The target is a cupin from an unclassified member of the Chloroflexota.

Target sequence: MGSIVMRDFSRPDDVYEFVHGRSLVVRVSEAEEVWRSELEPGWNWDEDLEPYAEGATSCPMTHREYVVSGQIRYLTDEGTEVVGAPGDFLFISPGHRAWVVGDETCVLIDW

Starting binder sequence: QSIEDILKKMMKIAMKLMKKLYEINKKRSEDDDDDEDEEDERRNAALMALLRKMLRQLIKLMKELQ

Here is the predicted structure of the unmutated complex.
């Protein structure tokens, strides 16, 4: 019965290739997984996710993210706005929209 | 906003996403093999990724209600 699980995103369990990026998934257990999302310049909620949210004008999910590189801007329904940059940890409640800013791919680790 | 309200909203969206995935897969099984399908596959992947994350969060929320 192991107590250490080490994973490597170069060998993901699942990959989602989408229009402005991709996400790599590694499973840690049946209940836990970690995502590496690589979001290209131009990625934004309004174009890349909102059409699939079926009438939701903002994301209904909680996010716990670490910004590895690039920058991502979040705007909440209440009007709070932040830009996550490399080294930032973001805990984001439901009711927000986001978009990659700048010219670099934004790389996020989320869990 | 209560955990129950968040759960209801997320479940409603997740069910709509599953219905959309069903319709897309039904269409693809009929005849589907040109360059337009690559963009559709990337859009479908975004939908699947979104659904996967929502379902996992739904499971965690249900555990919190216990």
């Amino acid at each position: 019965m192991g107590s250490i699980v080490m994973r490597d995103f170069s060998r993901p369990d699942d990959v989602y290739e989408f229009v402005h990026g991709r996400s790599l998934v590694v499973r840690v257990s049946e209940a836990e997984e970690v995502w590496r999302s690589e979001l290209e310049p131009g990625w934004n909620w309004d174009e890349d996710l909102e059409p699939y949210a079926e009438g939701a004008t903002s994301c209904p999910m909680t996010h716990r993210e670490y910004v590895v590189s690039g920058q991502i801007r979040y705007l909440t329904d209440e009007g709070t706005e932040v830009v996550g940059a490399p080294g930032d940890f973001l805990f984001i409640s439901p009711g927000h929209r986001a978009w990659v800013v700048g010219d670099e791919t934004c790389v996020l680790i989320d869990w | 906003q209560s955990i129950e309200d968040i759960l209801k909203k997320m479940m409603k969206i997740a069910m709509k996403l599953m219905k959309k995935l069903y319709e897309i897969n039904k269409k693809r099984s009929e005849d589907d093999d040109d360059d337009e399908d690559e963009e559709d596959e990337r859009r479908n992947a975004a939908l699947m990724a979104l659904l996967r994350k929502m379902l996992r969060q739904l499971i965690k929320l249900m555990k919190e209600l216990q």

All structures and binding effects described here are computed predictions, and none has been measured.

## Mutant 1

E41Q+R56K alters the starting binder, the current lead. E41 grazes target E17, while R56 forms a salt bridge with target E33 and a hydrogen bond to the backbone of target A31. Binding is predicted to be essentially preserved, and the lead stands. Q41 makes no stable contact. K56 keeps the salt bridge and bonds to the backbone of target E30 instead, suggesting that either positive side chain serves.

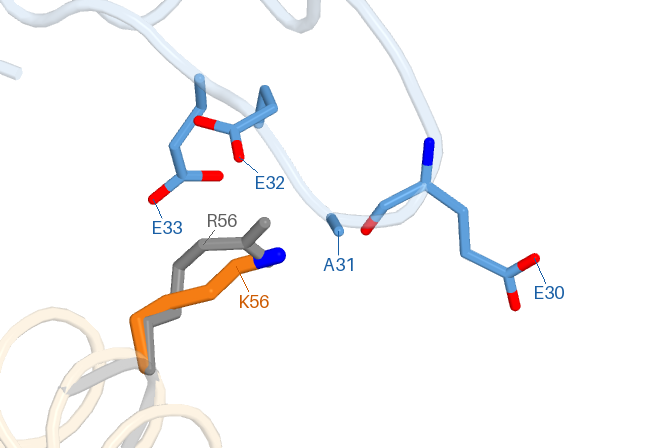
R56K near target E30, A31 and E33, with the old side chain gray, the new one orange and target residues blue. Only one of the repeated predictions is pictured each time, with dashes for its possible hydrogen bonds; the text goes by what most predictions agree on, which may be fewer bonds.

## Mutant 2

In M10F+R42N+A49G, M10 touches target P60, R42 lies along target E17, F18 and V19, and A49 meets target Y16 and W35. The mutant is predicted to be far worse than the current lead. No reliable complex emerges. Glycine could weaken the helix and uncover the aromatic rings, but the replacements cannot be judged separately.

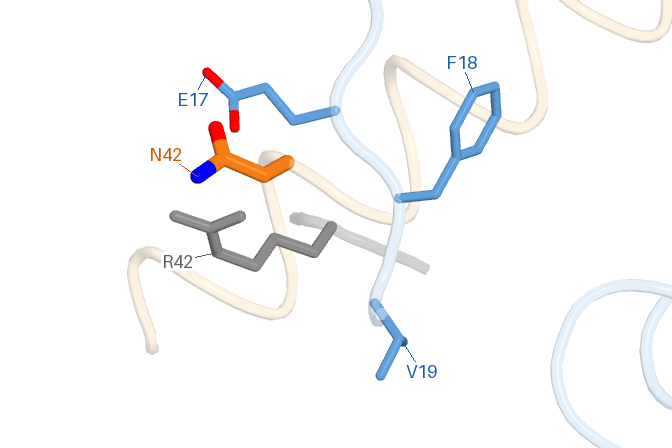
R42N beside target E17, F18 and V19.

## Mutant 3

K20R+R43F+A49V replaces K20, which pairs with target E54 and bonds to the backbone of target P51; R43, which rests on target Y52; and A49, against target Y16 and W35. Predicted affinity falls sharply. R20 and V49 keep their partners, but F43 finds none, and binder R42, A46 and L50 lose contact with target E17, F18 and M61, respectively. The third helix may sit less snugly.

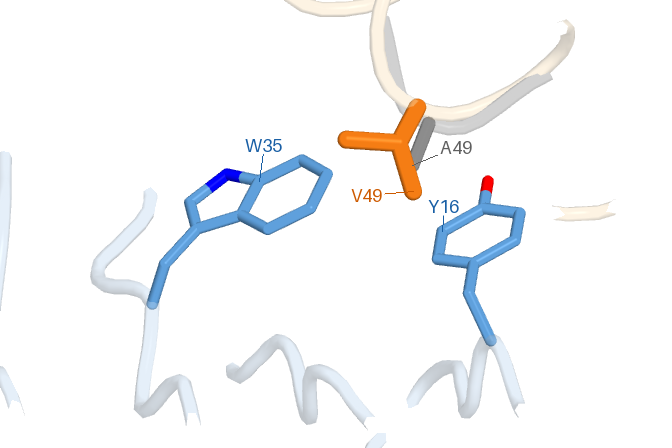
A49V against target Y16 and W35.

## Mutant 4

In M10L+K20R+R52H, M10 touches target P60 and K20 engages target P51 and E54. R52 contacts target Y16 and W35 and forms salt bridges with target D14 and E33, but lies near the positive target R27. For predicted binding, the combination is beneficial, and it becomes the current lead.

L10 and R20 keep the old contacts, and binder M54 gains target P60. H52 hydrogen-bonds to target Y16 and E33 and nestles against these, V25 and W35. A compact, largely neutral ring may suit this aromatic patch and avoid repulsion from target R27, although its contribution is not isolated.

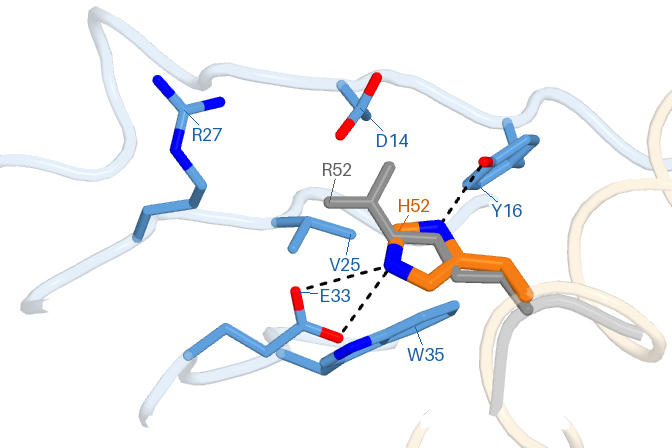
R52H among target D14, Y16, V25, R27, E33 and W35.

## Mutant 5

A46V+Q57N changes A46, which touches target F18 and Y52, and Q57, which touches target M61 and T62 and bonds to the latter's backbone. The modelled binder holds the target more firmly, and both replacements are carried forward. V46 meets the same rings, plausibly filling the space better. The shorter N57 keeps the hydrogen bond and its contact with target M61. Binder L10 also gains target M61, and binder R20 gains target Y52.

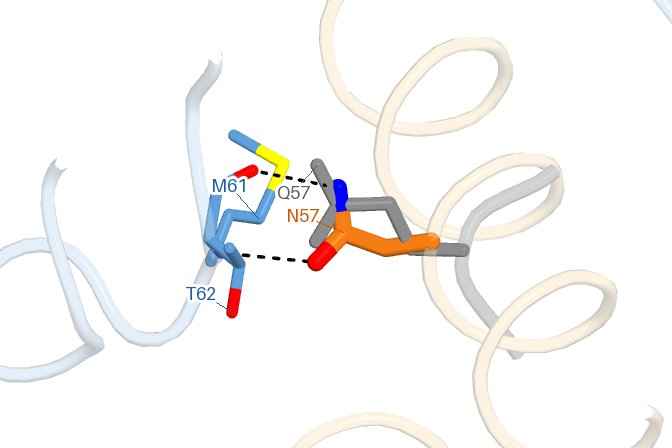
Q57N beside target M61 and T62.

## Mutant 6

I6P+R20L+A45F+L47Q replaces I6, on target P94; R20, engaging target P51, Y52 and E54; A45, on target Y16 and F18; and L47, on target Y52. Predicted binding is severely impaired, with no dependable pose. Proline may disrupt the first helix, leucine cannot form a salt bridge, phenylalanine may crowd the rings, and glutamine offers less hydrophobic surface. Any could contribute.

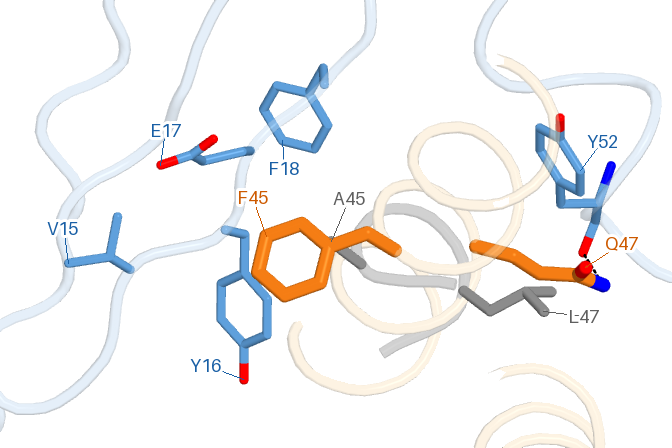
A45F+L47Q near target Y16, F18 and Y52.

## Mutant 7

In L10M+L17D+E39Q+V46L, L10 contacts target P60 and M61, L17 lies against target E54, E39 brushes target V19, and V46 touches target F18 and Y52. Relative to the current lead, the prediction is much worse. The binder cannot be placed with confidence. Aspartate at 17 is a plausible liability, since it would put a negative charge beside target E54.

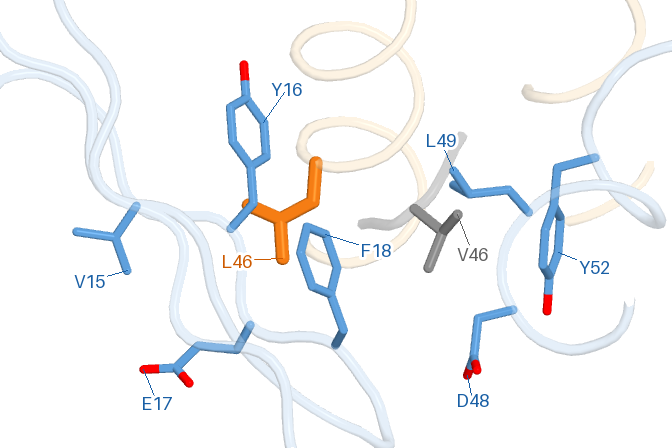
V46L, overlaid on the earlier design's pose, near target F18, L49 and Y52.

## Mutant 8

R20T+V46A replaces R20, which contacts target P51 and Y52 and pairs with target E54, and V46, against target F18 and Y52. Predicted affinity drops steeply. T20 has no lasting contact, while A46 still touches both rings. Binder L17 moves from target E54 to Y52, and binder A49 and M54 lose target F18 and P60, respectively. Losing the salt bridge and thinning the packing probably both count.

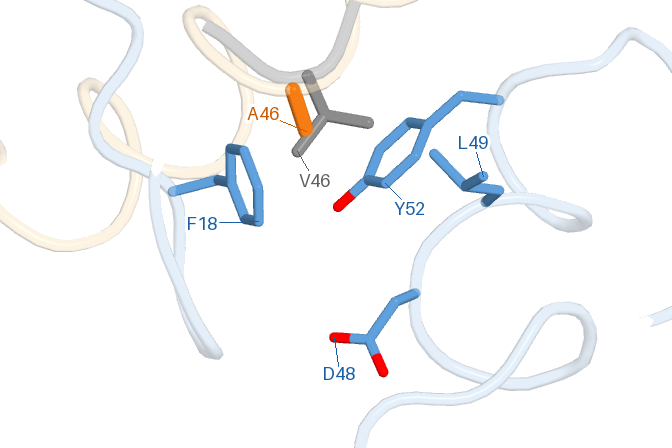
V46A near target F18, L49 and Y52.

## Mutant 9

In M48L+R56L, M48 rests on target Y16 and R56 on target E33. The pair is strongly detrimental to predicted binding and yields no credible complex. Leucine at 56 would offer the acidic target E33 no charge partner, unlike the lysine of mutant 1, though the branched L48 may also fit poorly.

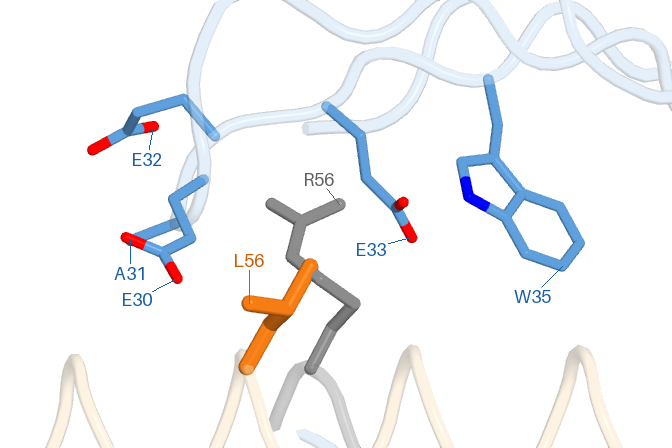
R56L near target A31, E33 and W35.

## Mutant 10

D32G+R42N+H52Q alters D32, which has no persistent target contact; R42, along target E17, F18 and V19; and H52, which bonds to target Y16 and E33 and touches target V25 and W35. The binder is expected to hold the target far less firmly, and its placement is unresolved. Glutamine can form hydrogen bonds but lacks histidine's flat ring, which may matter here alongside the other replacements.

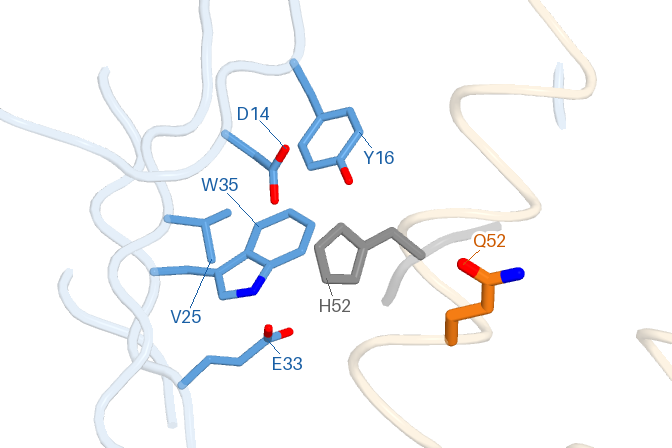
H52Q among target Y16, V25, E33 and W35.

## Mutant 11

In K16E+V46Y+K63Y, K16 lies on target E54, V46 meets target F18 and Y52, and K63 skims target A31. Computed binding is greatly impaired. The binder shifts: E16 disengages, Y46 exchanges target Y52 for W43 while keeping F18, and Y63 settles on target A31. Binder L10, L17 and R20 also lose interactions. Tyrosine may be too large at 46, and target E54 may repel E16.

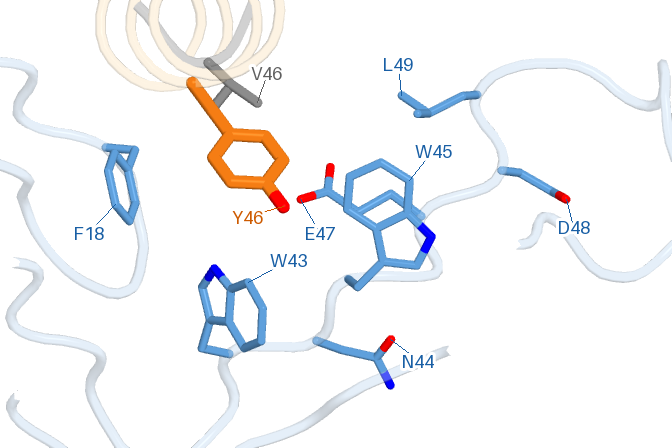
V46Y near target F18, W43 and L49.

## Mutant 12

E39A+R42N+R43D+K60R changes E39, marginally touching target V19; R42, along target E17, F18 and V19; R43, on target Y52; and K60, which bonds to the backbone of target W111 near the like-charged target R64. The mutant is predicted to be roughly equivalent to the current lead, which is retained.

A39 makes no stable contact, and R60 keeps the backbone bond. N42 bonds to the backbone of target V19, and both N42 and D43 bond to target Y52, perhaps offsetting lost packing. R42N is thus tolerable in this company and need not explain mutants 2 and 10.

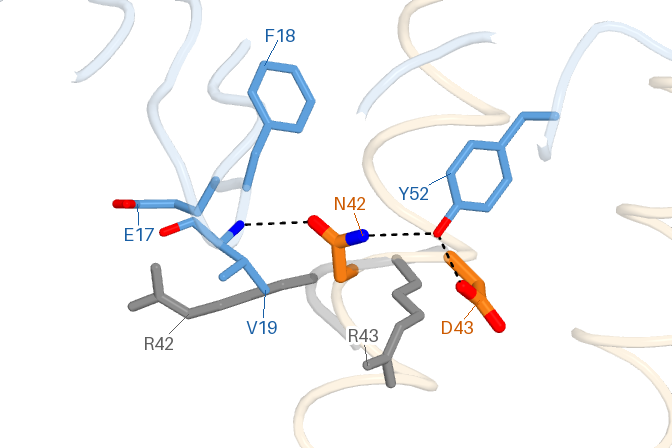
R42N+R43D beside target E17, F18, V19 and Y52.

## Mutant 13

In L10W+I13L+A45L+L50F, L10 touches target P60 and M61, I13 target P60, A45 target Y16 and F18, and L50 target Y52 and A53. Predicted affinity goes down substantially. W10 adds a bond to the backbone of target P60 and L13 keeps its contact, but L45 only grazes the surface and F50 trades target Y52 for M61. Binder I6, R42 and M54 also lose contacts, suggesting that the added bulk props the helices away.

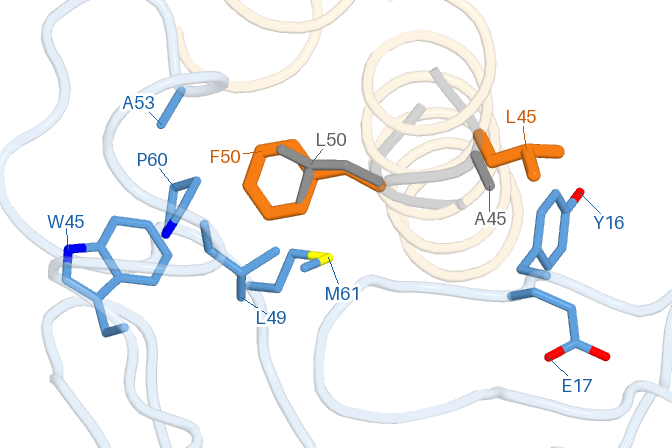
L50F+A45L near target Y16, E17, A53 and M61.

## Mutant 14

I13A+L17S+R43K+L47Q replaces I13, on target P60; L17, on target E54; and R43 and L47, both on target Y52. The set is predicted to be highly detrimental, and no trustworthy pose results. Shrinking or making polar several hydrophobic side chains at once likely weakens both the interface and the binder's own packing.

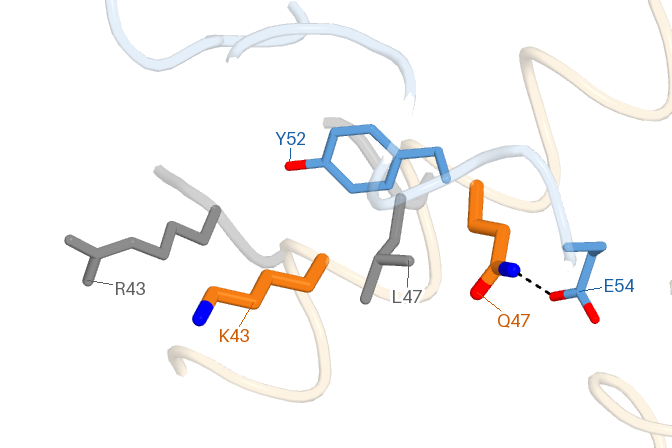
L47Q+R43K near target Y52 and E54.

## Mutant 15

In K16R+L47D, K16 contacts target E54 and L47 contacts target Y52. The modelled binder grips the target much less firmly. R16 keeps its partner and adds a bond to its backbone, while binder R20 moves its backbone bond from target P51 to Y52. D47 scarcely reaches target Y52. It is the likelier cause, since a short, charged side chain covers an aromatic ring poorly.

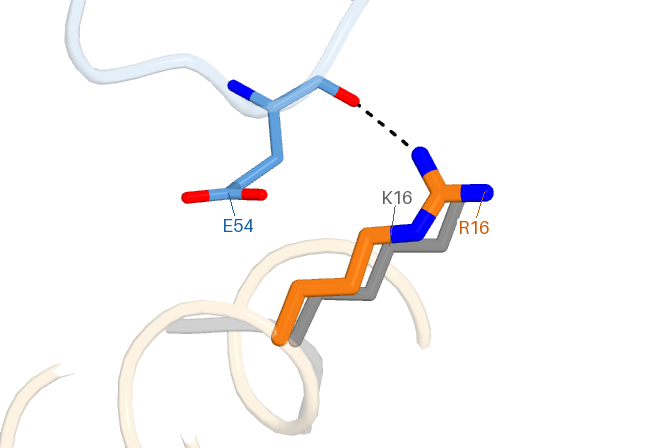
K16R beside target E54.

## Mutant 16

A49M+K53H+M54W alters A49, against target Y16, F18 and W35; K53, which touches target W35 and M61 and pairs with target D110; and M54, on target P60 and M61. Binding is predicted to be markedly impaired. M49 misses target F18, H53 makes a hydrogen bond to target D110 in place of the salt bridge, and W54 adds target A53. Binder L10 and R20 lose target M61 and Y52, respectively. The lost charge pair or tryptophan's bulk could be responsible.

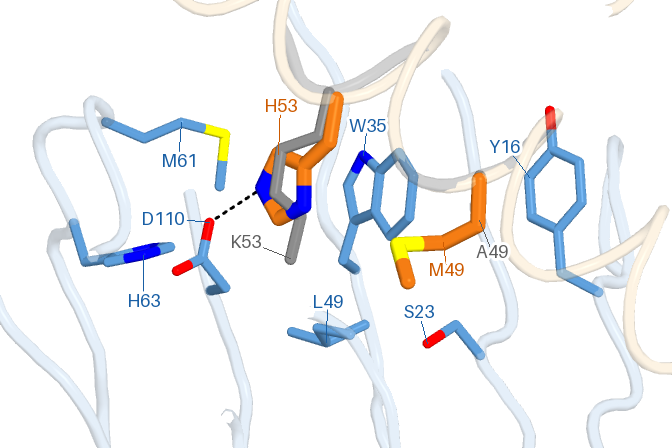
K53H+A49M near target Y16, W35, M61 and D110.

## Mutant 17

In L47Y+M48R+A49M+K60R, L47 touches target Y52, M48 target Y16, and A49 target Y16, F18 and W35, while K60 bonds to the backbone of target W111. The prediction is better than for the current lead, and all these replacements are adopted.

Each new residue keeps its predecessor's partners. Y47 offers ring-to-ring packing, and M49 may fill the aromatic patch more completely. Binder R20 leaves target P51 and Y52 to lie closer against E54, and binder L10 loses target M61. No single replacement can be credited, but the result suggests that A49M alone does not account for mutant 16.

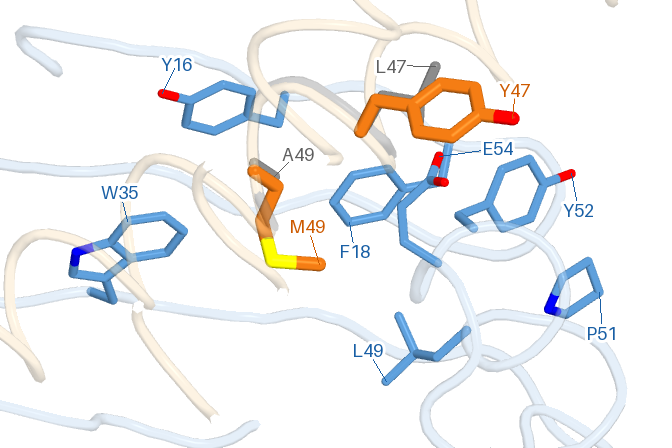
A49M+L47Y against target Y16, F18, W35 and Y52.

## Mutant 18

K16H+R20S+L50M+K53R changes K16 and R20, both against target E54; L50, on target Y52; and K53, engaging target W35, M61 and D110. Predicted affinity goes down, and the lead stands. H16 bonds to target E54, M50 adds target L49, and R53 keeps its contacts while bonding to target S37. S20, however, loses touch with the target. As in mutant 8, removal of its salt bridge to target E54 may outweigh the contacts gained.

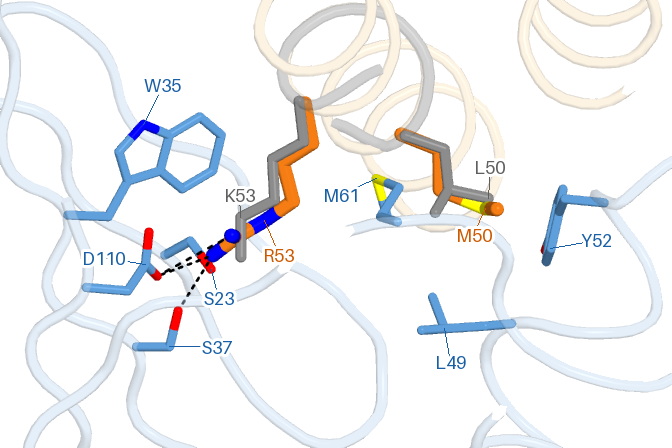
K53R+L50M near target W35, S37, L49, Y52 and D110.

## Mutant 19

L21I+I24L exchanges two similar hydrophobic residues, neither in sustained contact with the target. For predicted binding, the pair is approximately neutral and is not adopted. Both stay off the interface, which probably explains the tolerance, although binder L50 gains target A53.

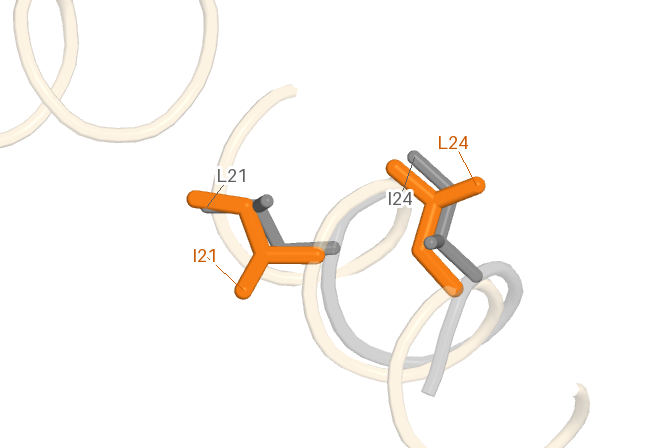
L21I+I24L, with no target residue near enough to be drawn.

## Final design and target preferences

Mutant 17 is the best design overall, with a confidently modelled interface and far better predicted binding than the starting binder. It carries M10L+K20R+A46V+L47Y+M48R+A49M+R52H+Q57N+K60R.

Final binder sequence: QSIEDILKKLMKIAMKLMKRLYEINKKRSEDDDDDEDEEDERRNAVYRMLLHKMLRNLIRLMKELQ

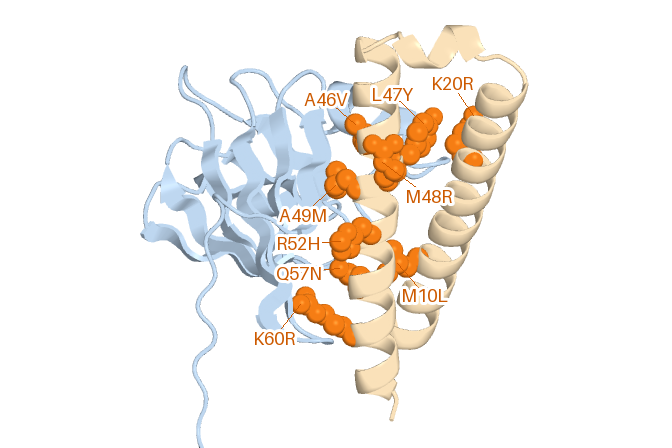
The final complex, with the target pale blue, the binder pale orange and side chains that differ from the start as orange spheres.

The predictions favor a third helix that closely covers target Y16, F18, W35 and Y52. This means a small residue at binder position 45, valine at 46, tyrosine or leucine at 47, methionine or alanine at 49, leucine at 50 and histidine at 52. Around target P60, M61 and P94, they favor medium-sized hydrophobic side chains at binder positions 6, 10, 13 and 54, with asparagine at 57 bonding to the backbone of target T62.

Long, positive side chains at binder positions 20, 53 and 56 complement target E54, D110 and E33, respectively. Binder positions 42 and 43 can accept shorter hydrogen-bonding residues together.

Because every mutant combines replacements, the cautions are inferences. The predictions argue against removing those positive charges, placing acids at binder positions 16 or 17 beside target E54, putting glutamine or aspartate at 47, and adding bulky side chains at 10, 45, 46 or 54.